# Binding a Strand Edge on Ribosomal Protein L37E

How do we hold on to a surface that mixes exposed backbone, greasy side chains and charges of both signs? Each polar group we bury gives up water and needs a partner in return. That is the problem posed by our target, ribosomal protein L37E from Actinomycetes.

Target sequence: MPGWKIGQDIQDLLAYAKAEGAAGYEVHEVRLCQCASCGGRVFGLHGDPEENTAKRLCRGCGREHFIADSGDYWDDSKAGIMVCECDGDSDEEDFELAVAFSLYEGGDGIRALAVSSRCVACGRLGYWDDWMVRSGDLHLLDLA

Starting minibinder, 68 residues: QIYLLDFLNSRDYEEIEYSDDDDEKLRVYIKKGDYYILVIIDYNPEDGTIYNIRYYMAPLDEDGEIVR

Predicted complex (target, then binder):
């Protein structure tokens, strides 16, 4: 089997997100993604790893949410769908998601973030994208 | 809507692999930190426009190399 890491639950996802770092920086905060409308924790993940944008789509209610500063840079024509190939024959698109944040010394701002996932079908842990935030405002911790 | 050529010209992809199974898919591997992402781009060969983009975590073999 390839060197995939498997998580049994959300706690494994959070530990994975902390351990993987954020754009090579130490992780200081991890946020589990939760739908603001329905409280759901299962999402589709859309985005563009080259342009460093990510959007989650709640599977419980359909609400979309741009992760962190992604809404300012979003381009529908270039965004794609993140997919888990659990058995190689079918695509799974449902994830639990976490965002890891690295802060500047003193905790006054966000340096970087990373988007990590756990496939709800097979438990594969994944690291989809990371970037240095364009504005380091701490309110981004609430926009995971 | 975006044309495949415009999309590719906007990217710095070093390796591009066409699907041998049909002309409607382009396979690209991109490096992201210590791992690779496989990008599969579905396009319309009649007019060259993209209609779907999917990102997969690229599988690695027991030596940590991409399984191609």
């Amino acid at each position: 089997m390839p060197g995939w890491k498997i998580g049994q639950d959300i706690q494994d996802l959070l530990a994975y997100a902390k351990a993987e770092g954020a754009a090579g920086y130490e992780v200081h905060e991890v946020r589990l993604c939760q739908c603001a409308s329905c409280g759901g924790r299962v999402f589709g993940l859309h985005g563009d790893p080259e342009e460093n944008t990510a959007k989650r789509l709640c599977r419980g209610c359909g609400r979309e949410h741009f992760i962190a500063d992604s809404g300012d840079y979003w381009d529908d024509s270039k965004a794609g769908i993140m997919v888990c190939e659990c058995d190689g024959d079918s695509d799974e698109e449902d994830f639990e998601l976490a965002v890891a944040f690295s802060l500047y010394e003193g905790g006054d701002g966000i340096r970087a973030l990373a988007v990590s996932s756990r496939c709800v079908a097979c438990g594969r842990l994944g690291y989809w994208d990371d970037w240095m935030v364009r504005s380091g405002d701490l309110h981004l911790l609430d926009l995971a | 809507q975006i044309y495949l050529l415009d999309f590719l010209n906007s990217r710095d992809y070093e390796e591009i692999e066409y699907s041998d199974d049909d002309d409607e898919k382009l396979r690209v591997y991109i490096k992201k930190g210590d791992y690779y992402i496989l990008v599969i781009i579905d396009y319309n060969p009649e007019d060259g426009t993209i209609y779907n983009i999917r990102y997969y975590m690229a599988p690695l073999d027991e030596d940590g190399e991409i399984v191609r």

Every structure and outcome here is a computed view of the interface, with nothing measured at the bench. Each trial modifies the template, our best design so far, which stays in place unless I say otherwise. Substituted residues are always the binder's, and the partners they touch are the target's.

## The paired strand

Trial 1 puts glutamate in place of Gln1, which grazes Ser77, and leucine in place of Tyr55, which pairs its backbone with Ile81 and Val83 and rests against Pro49, Gly80 and Met82. If we introduce both, predicted binding weakens sharply. No reliable pose emerges. I suspect the missing ring, but cannot separate the substitutions.

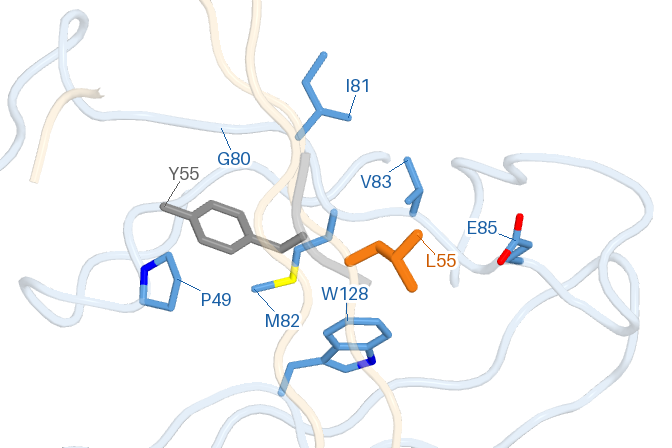
Leucine (orange) in place of Tyr55 (gray), with target residues including Pro49, Ile81 and Val83 in blue. Dashes in these pictures mark polar contacts in a single prediction; the text counts only contacts that most of the models share.

Trial 2 evaluates tyrosine in place of Arg54 and asparagine in place of Tyr56. Both original residues touch Val83 and bond to Asp91. The result is predicted to bind about as tightly as the template. Tyr54 lies against Ile81 and Val83, while Asn56 hydrogen-bonds to Glu85, perhaps compensating for letting go of Asp91.

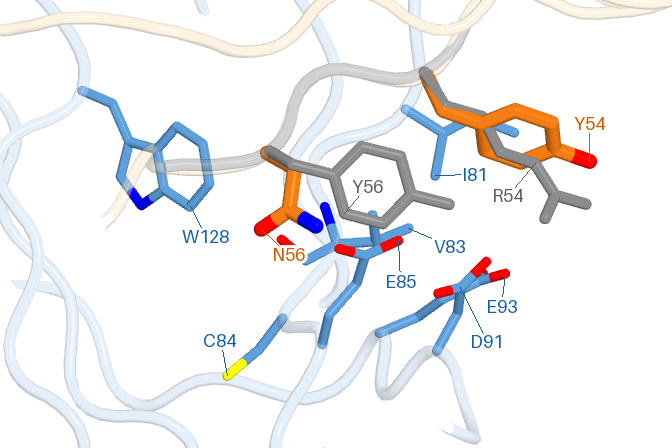
Tyrosine in place of Arg54 and asparagine in place of Tyr56, with target Val83, Glu85 and Asp91.

Trial 3 combines phenylalanine in place of Tyr55, on the paired strand, with arginine in place of Lys32, which bonds to Asn52, Asp129 and the Pro49 backbone. The expected effect is much weaker binding. Without a trustworthy pose, contacts cannot tell us why.

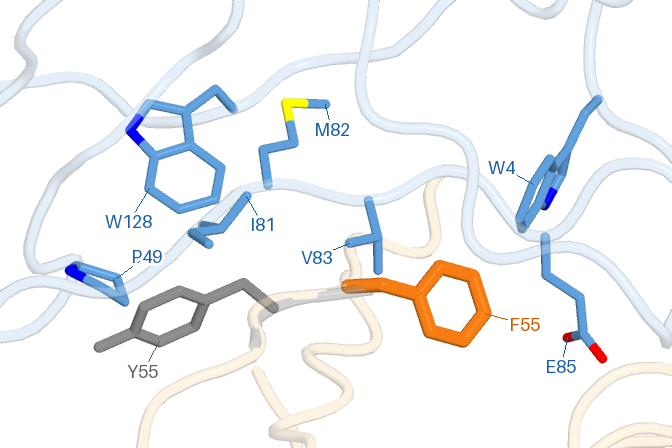
Phenylalanine in place of Tyr55, with target Pro49, Met82 and Trp128.

## Around the target's Trp4, Tyr127 and Asp129

Trial 4 brings arginine in place of Tyr35, a strand residue leaning on Tyr127, and aspartate in place of Ala58, a loop residue brushing Trp4. This variant is predicted to engage more strongly, and becomes the template. Arg35 still meets Tyr127, Asp58 makes a backbone hydrogen bond with Trp4, and the binder's Leu60 and Ile66 settle against that tryptophan. The gain may come from this rearranged tail.

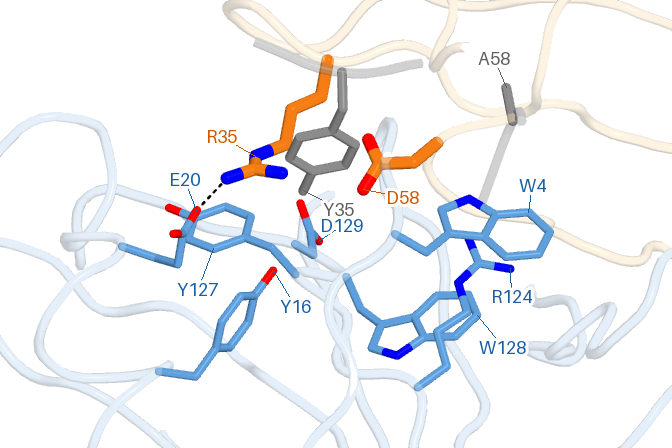
Arginine in place of Tyr35 and aspartate in place of Ala58, with target Trp4, Arg124 and Tyr127.

Trial 5 puts leucine in place of both Lys32, the partner of Asn52 and Asp129, and Asp58, the partner of Trp4. The computed outcome is a loss of engagement. Neither leucine finds a lasting contact, and the pose shifts, plausibly in part because a hydrocarbon cannot replace lysine's polar bonds.

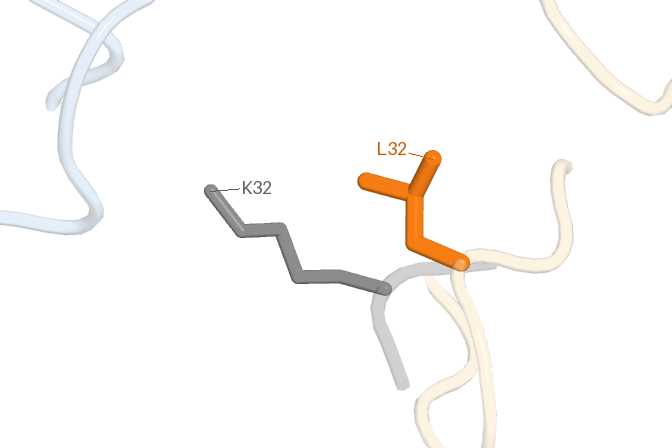
Leucine in place of Lys32, with the old binder overlaid on the new pose.

## The strand edge and the acidic patch

Trial 6 has phenylalanine in place of Tyr55, over Pro49 and Gly80, and glutamate in place of Met57, a loop residue touching Arg124 and Trp128. Against the template, we predict a far poorer binder. The pairing slips, with Glu57 taking over the backbone bond to Ile81. Perhaps a charge is unwelcome where methionine sat.

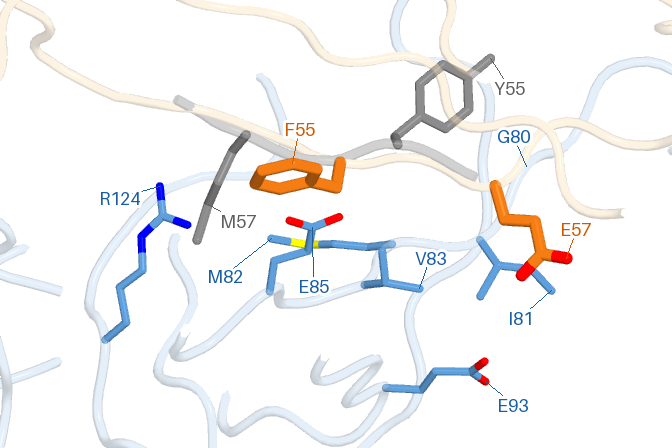
Phenylalanine in place of Tyr55 and glutamate in place of Met57, with target Ile81, Val83 and Glu93.

Trial 7 returns to Asp91's partners, with serine in place of Arg54 and histidine in place of Tyr56. If we make these substitutions, predicted binding stays about the same. Ser54 only skims the target, and His56 hydrogen-bonds to Glu85. Again, the bonds to Asp91 seem replaceable.

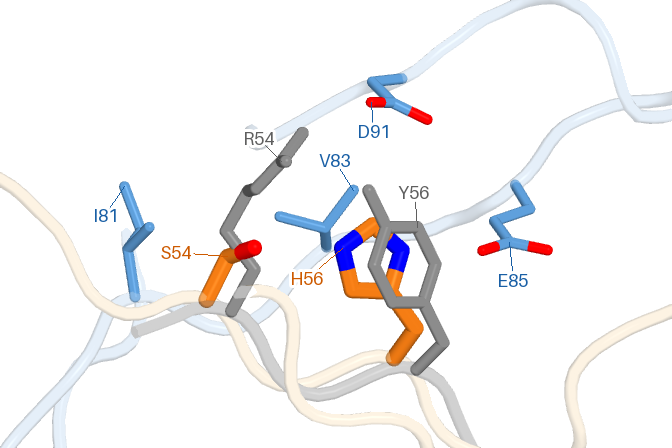
Serine in place of Arg54 and histidine in place of Tyr56, with target Val83, Glu85 and Asp91.

Trial 8 evaluates aspartate in place of Arg11, whose loop reaches the acidic Asp48 and Glu50, and tryptophan in place of Gly64, which grazes Pro2. The modelled result is a much looser binder. Neither newcomer holds a contact, and the pose moves. Trading a salt bridge to Asp48 for repulsion is a plausible cause, though tryptophan's bulk may contribute.

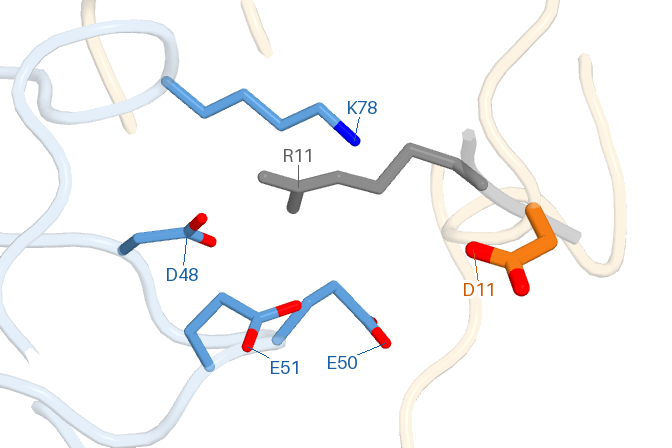
Aspartate in place of Arg11, with target Asp48, Glu50 and Lys78.

Trial 9 puts histidine in place of Tyr56, bonded to Asp91, and tyrosine in place of Met57, against Trp128. The expected effect is far weaker binding. Tyr57 meets Met82 in a shifted pose. Since His56 is tolerated in trial 7, suspicion falls on the rigid ring at 57.

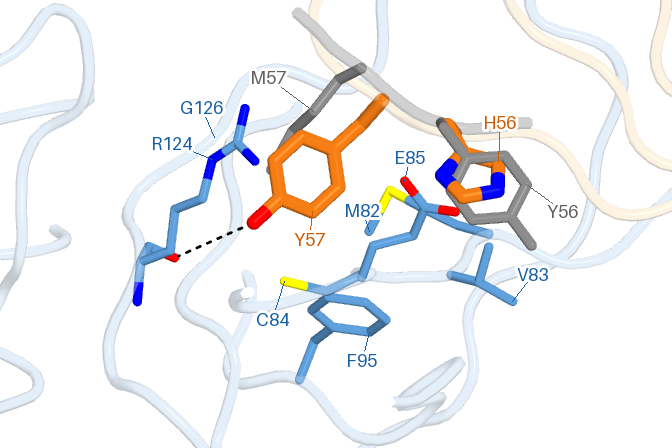
Histidine in place of Tyr56 and tyrosine in place of Met57, with target Met82, Val83 and Phe95.

Trial 10 offers histidine in place of Arg11, Asp48's partner, and valine in place of Ile30, a strand residue against Glu50. This variant is predicted to engage about as strongly as the template. Val30 hardly reaches Glu50, but His11 hydrogen-bonds to Asp48, which may stand in for the salt bridge.

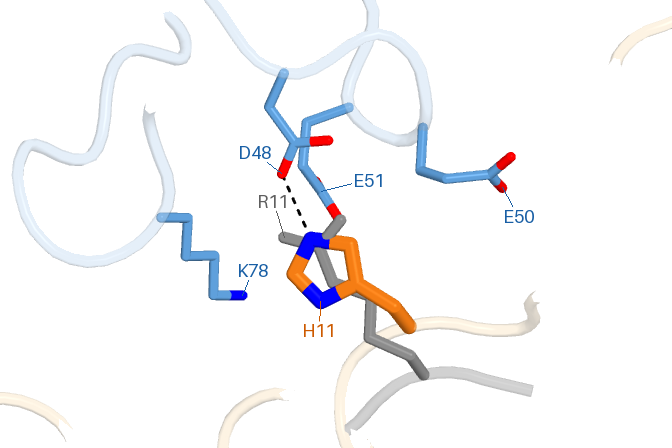
Histidine in place of Arg11, with target Asp48, Glu50 and Lys78.

## Between the target's Pro49 and Trp128

Trial 11 changes two strand residues resting on Pro49, with arginine in place of Ile37 and phenylalanine in place of Tyr55. The computed outcome is improved engagement, and both substitutions join the template. Arg37 hydrogen-bonds to the Trp128 backbone, while Phe55 keeps the strand pairing and adds contacts with Asp48 and Trp128. Notice that Phe55 also features in two large predicted losses, so its value apparently depends on its company.

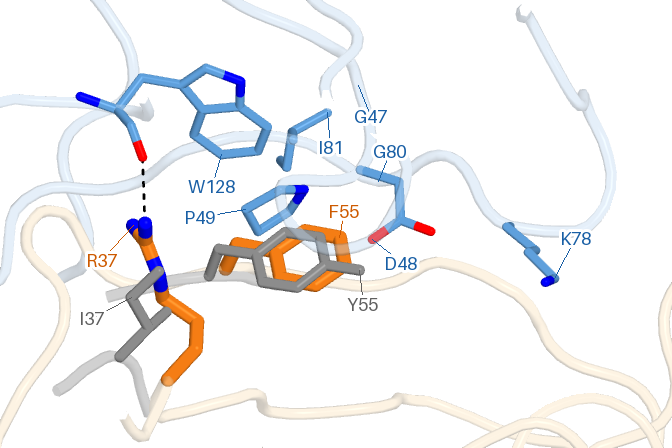
Arginine in place of Ile37 and phenylalanine in place of Tyr55, with target Asp48, Pro49 and Trp128.

Trial 12 puts phenylalanine in place of Arg11, now bridging both Asp48 and Glu50, and leucine in place of Arg37, bonded to Trp128. Against the template, we predict a poorer binder. Phe11 touches Glu50, and Leu37 touches Pro49 and Trp128, but packing alone seems not to repay the lost polar bonds.

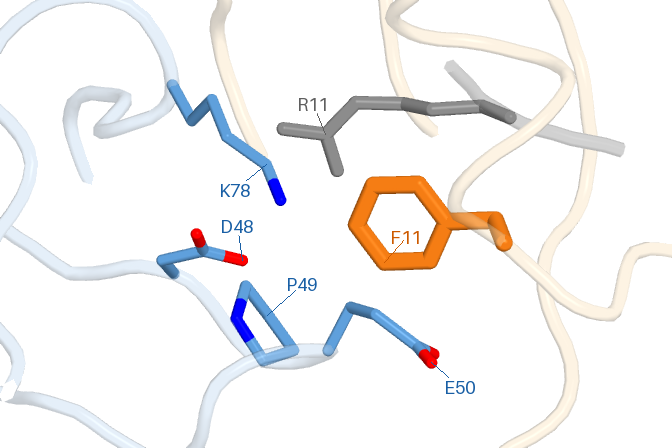
Phenylalanine in place of Arg11, with target Asp48, Pro49 and Glu50.

## The binder's loops and rim

Trial 13 has glutamate in place of Met57, now nestled among Met82, Cys84 and Phe95, and serine in place of Arg68, which touches Glu20. If both go in, predicted binding weakens greatly. The binder docks differently, with Glu57 again pairing with Ile81. Probably that largely nonpolar pocket rejects a carboxylate.

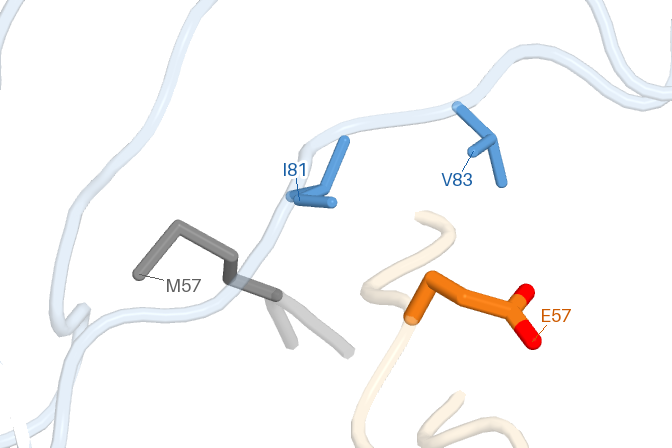
Glutamate in place of Met57, with target Ile81 and Val83 and the old binder overlaid on the new pose.

Trial 14 evaluates proline in place of Arg11, at the acidic patch, and phenylalanine in place of Pro59, against Tyr127. The modelled binder is far looser than the template. Phe59 still meets Tyr127, but Pro11 holds nothing, and the binder's Lys32 loses Asn52. Lost charge and altered loop shapes could both matter.

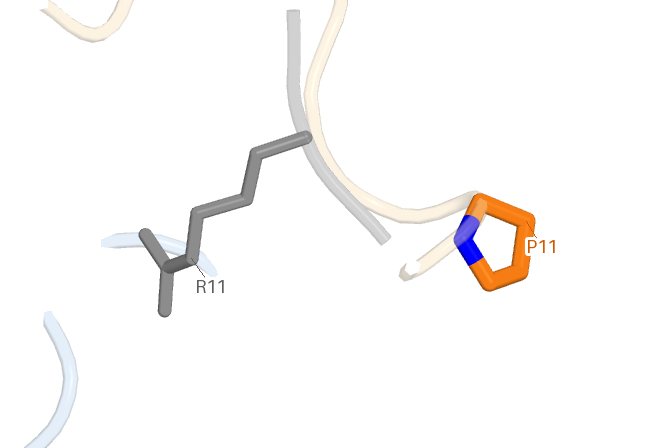
Proline in place of Arg11, with the old binder overlaid on the new pose.

Trial 15 puts glycine in place of Gln1 and alanine in place of the strand residue Leu26, neither in sustained contact with the target. Expected binding gets neither appreciably stronger nor weaker. The replacements also stay clear of the target, which probably explains it, although some contacts with the target's Lys78 lapse elsewhere.

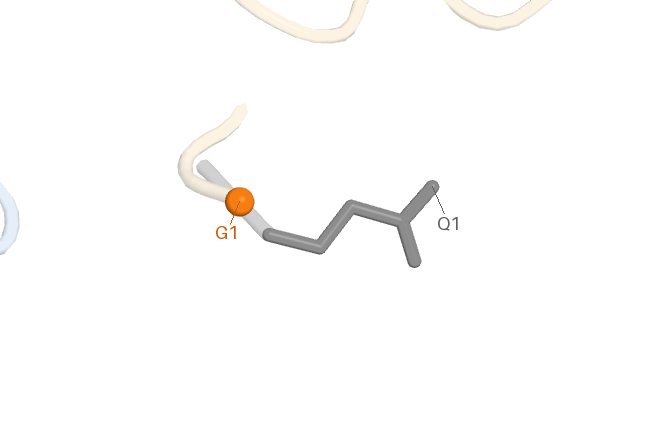
Glycine in place of the binder's Gln1.

Trial 16 brings glutamate in place of Asp58, which now forms a salt bridge with Arg124 and bonds to the Tyr127 backbone, and methionine in place of Val67, which brushes Tyr127. This variant is predicted to engage less strongly. Glu58 merely skims the surface, and Met67 finds no stable partner. One extra methylene may spoil the geometry at 58.

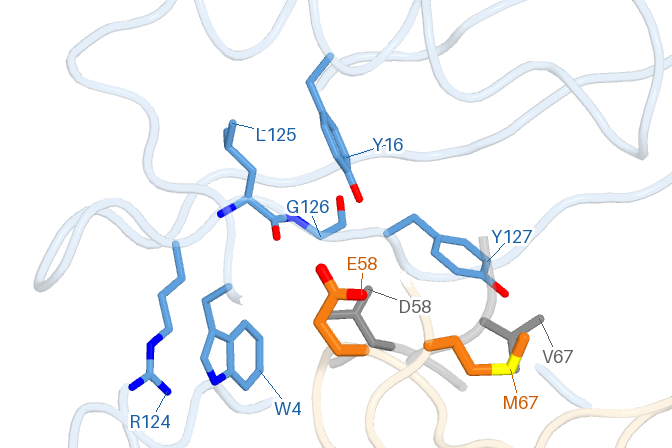
Glutamate in place of Asp58 and methionine in place of Val67, with target Trp4, Arg124 and Tyr127.

## The whole interface

The best design is the template from trial 11, carrying Arg35, Arg37, Phe55 and Asp58. It is predicted to bind far better than the start, with a confidently modelled interface.

Final sequence: QIYLLDFLNSRDYEEIEYSDDDDEKLRVYIKKGDRYRLVIIDYNPEDGTIYNIRFYMDPLDEDGEIVR

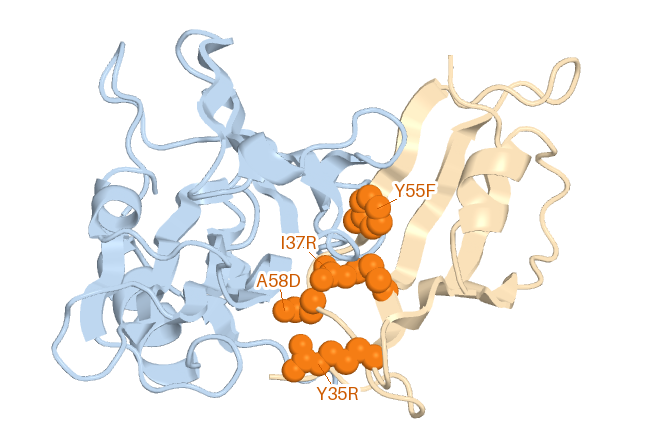
The final complex, with the target pale blue, the binder pale orange and the changed side chains as orange spheres.

So what does this target want? The predictions favor a binder whose residues 53 to 57 pair backbones with the target's Ile81 and Val83, presenting an aromatic ring at 55 and flexible, nonpolar methionine at 57. Side chains at 54 and 56 have more freedom.

Around that core, they favor arginine or histidine at 11 for the acidic patch, lysine at 32 for Asn52 and Asp129, arginine at 37 alongside Phe55 for Trp128, and short aspartate at 58 for Arg124 and Tyr127. They discourage glutamate or tyrosine at 57, an acid or proline at 11, and hydrocarbons in place of these polar anchors. Because the substitutions come in pairs, each preference remains an inference.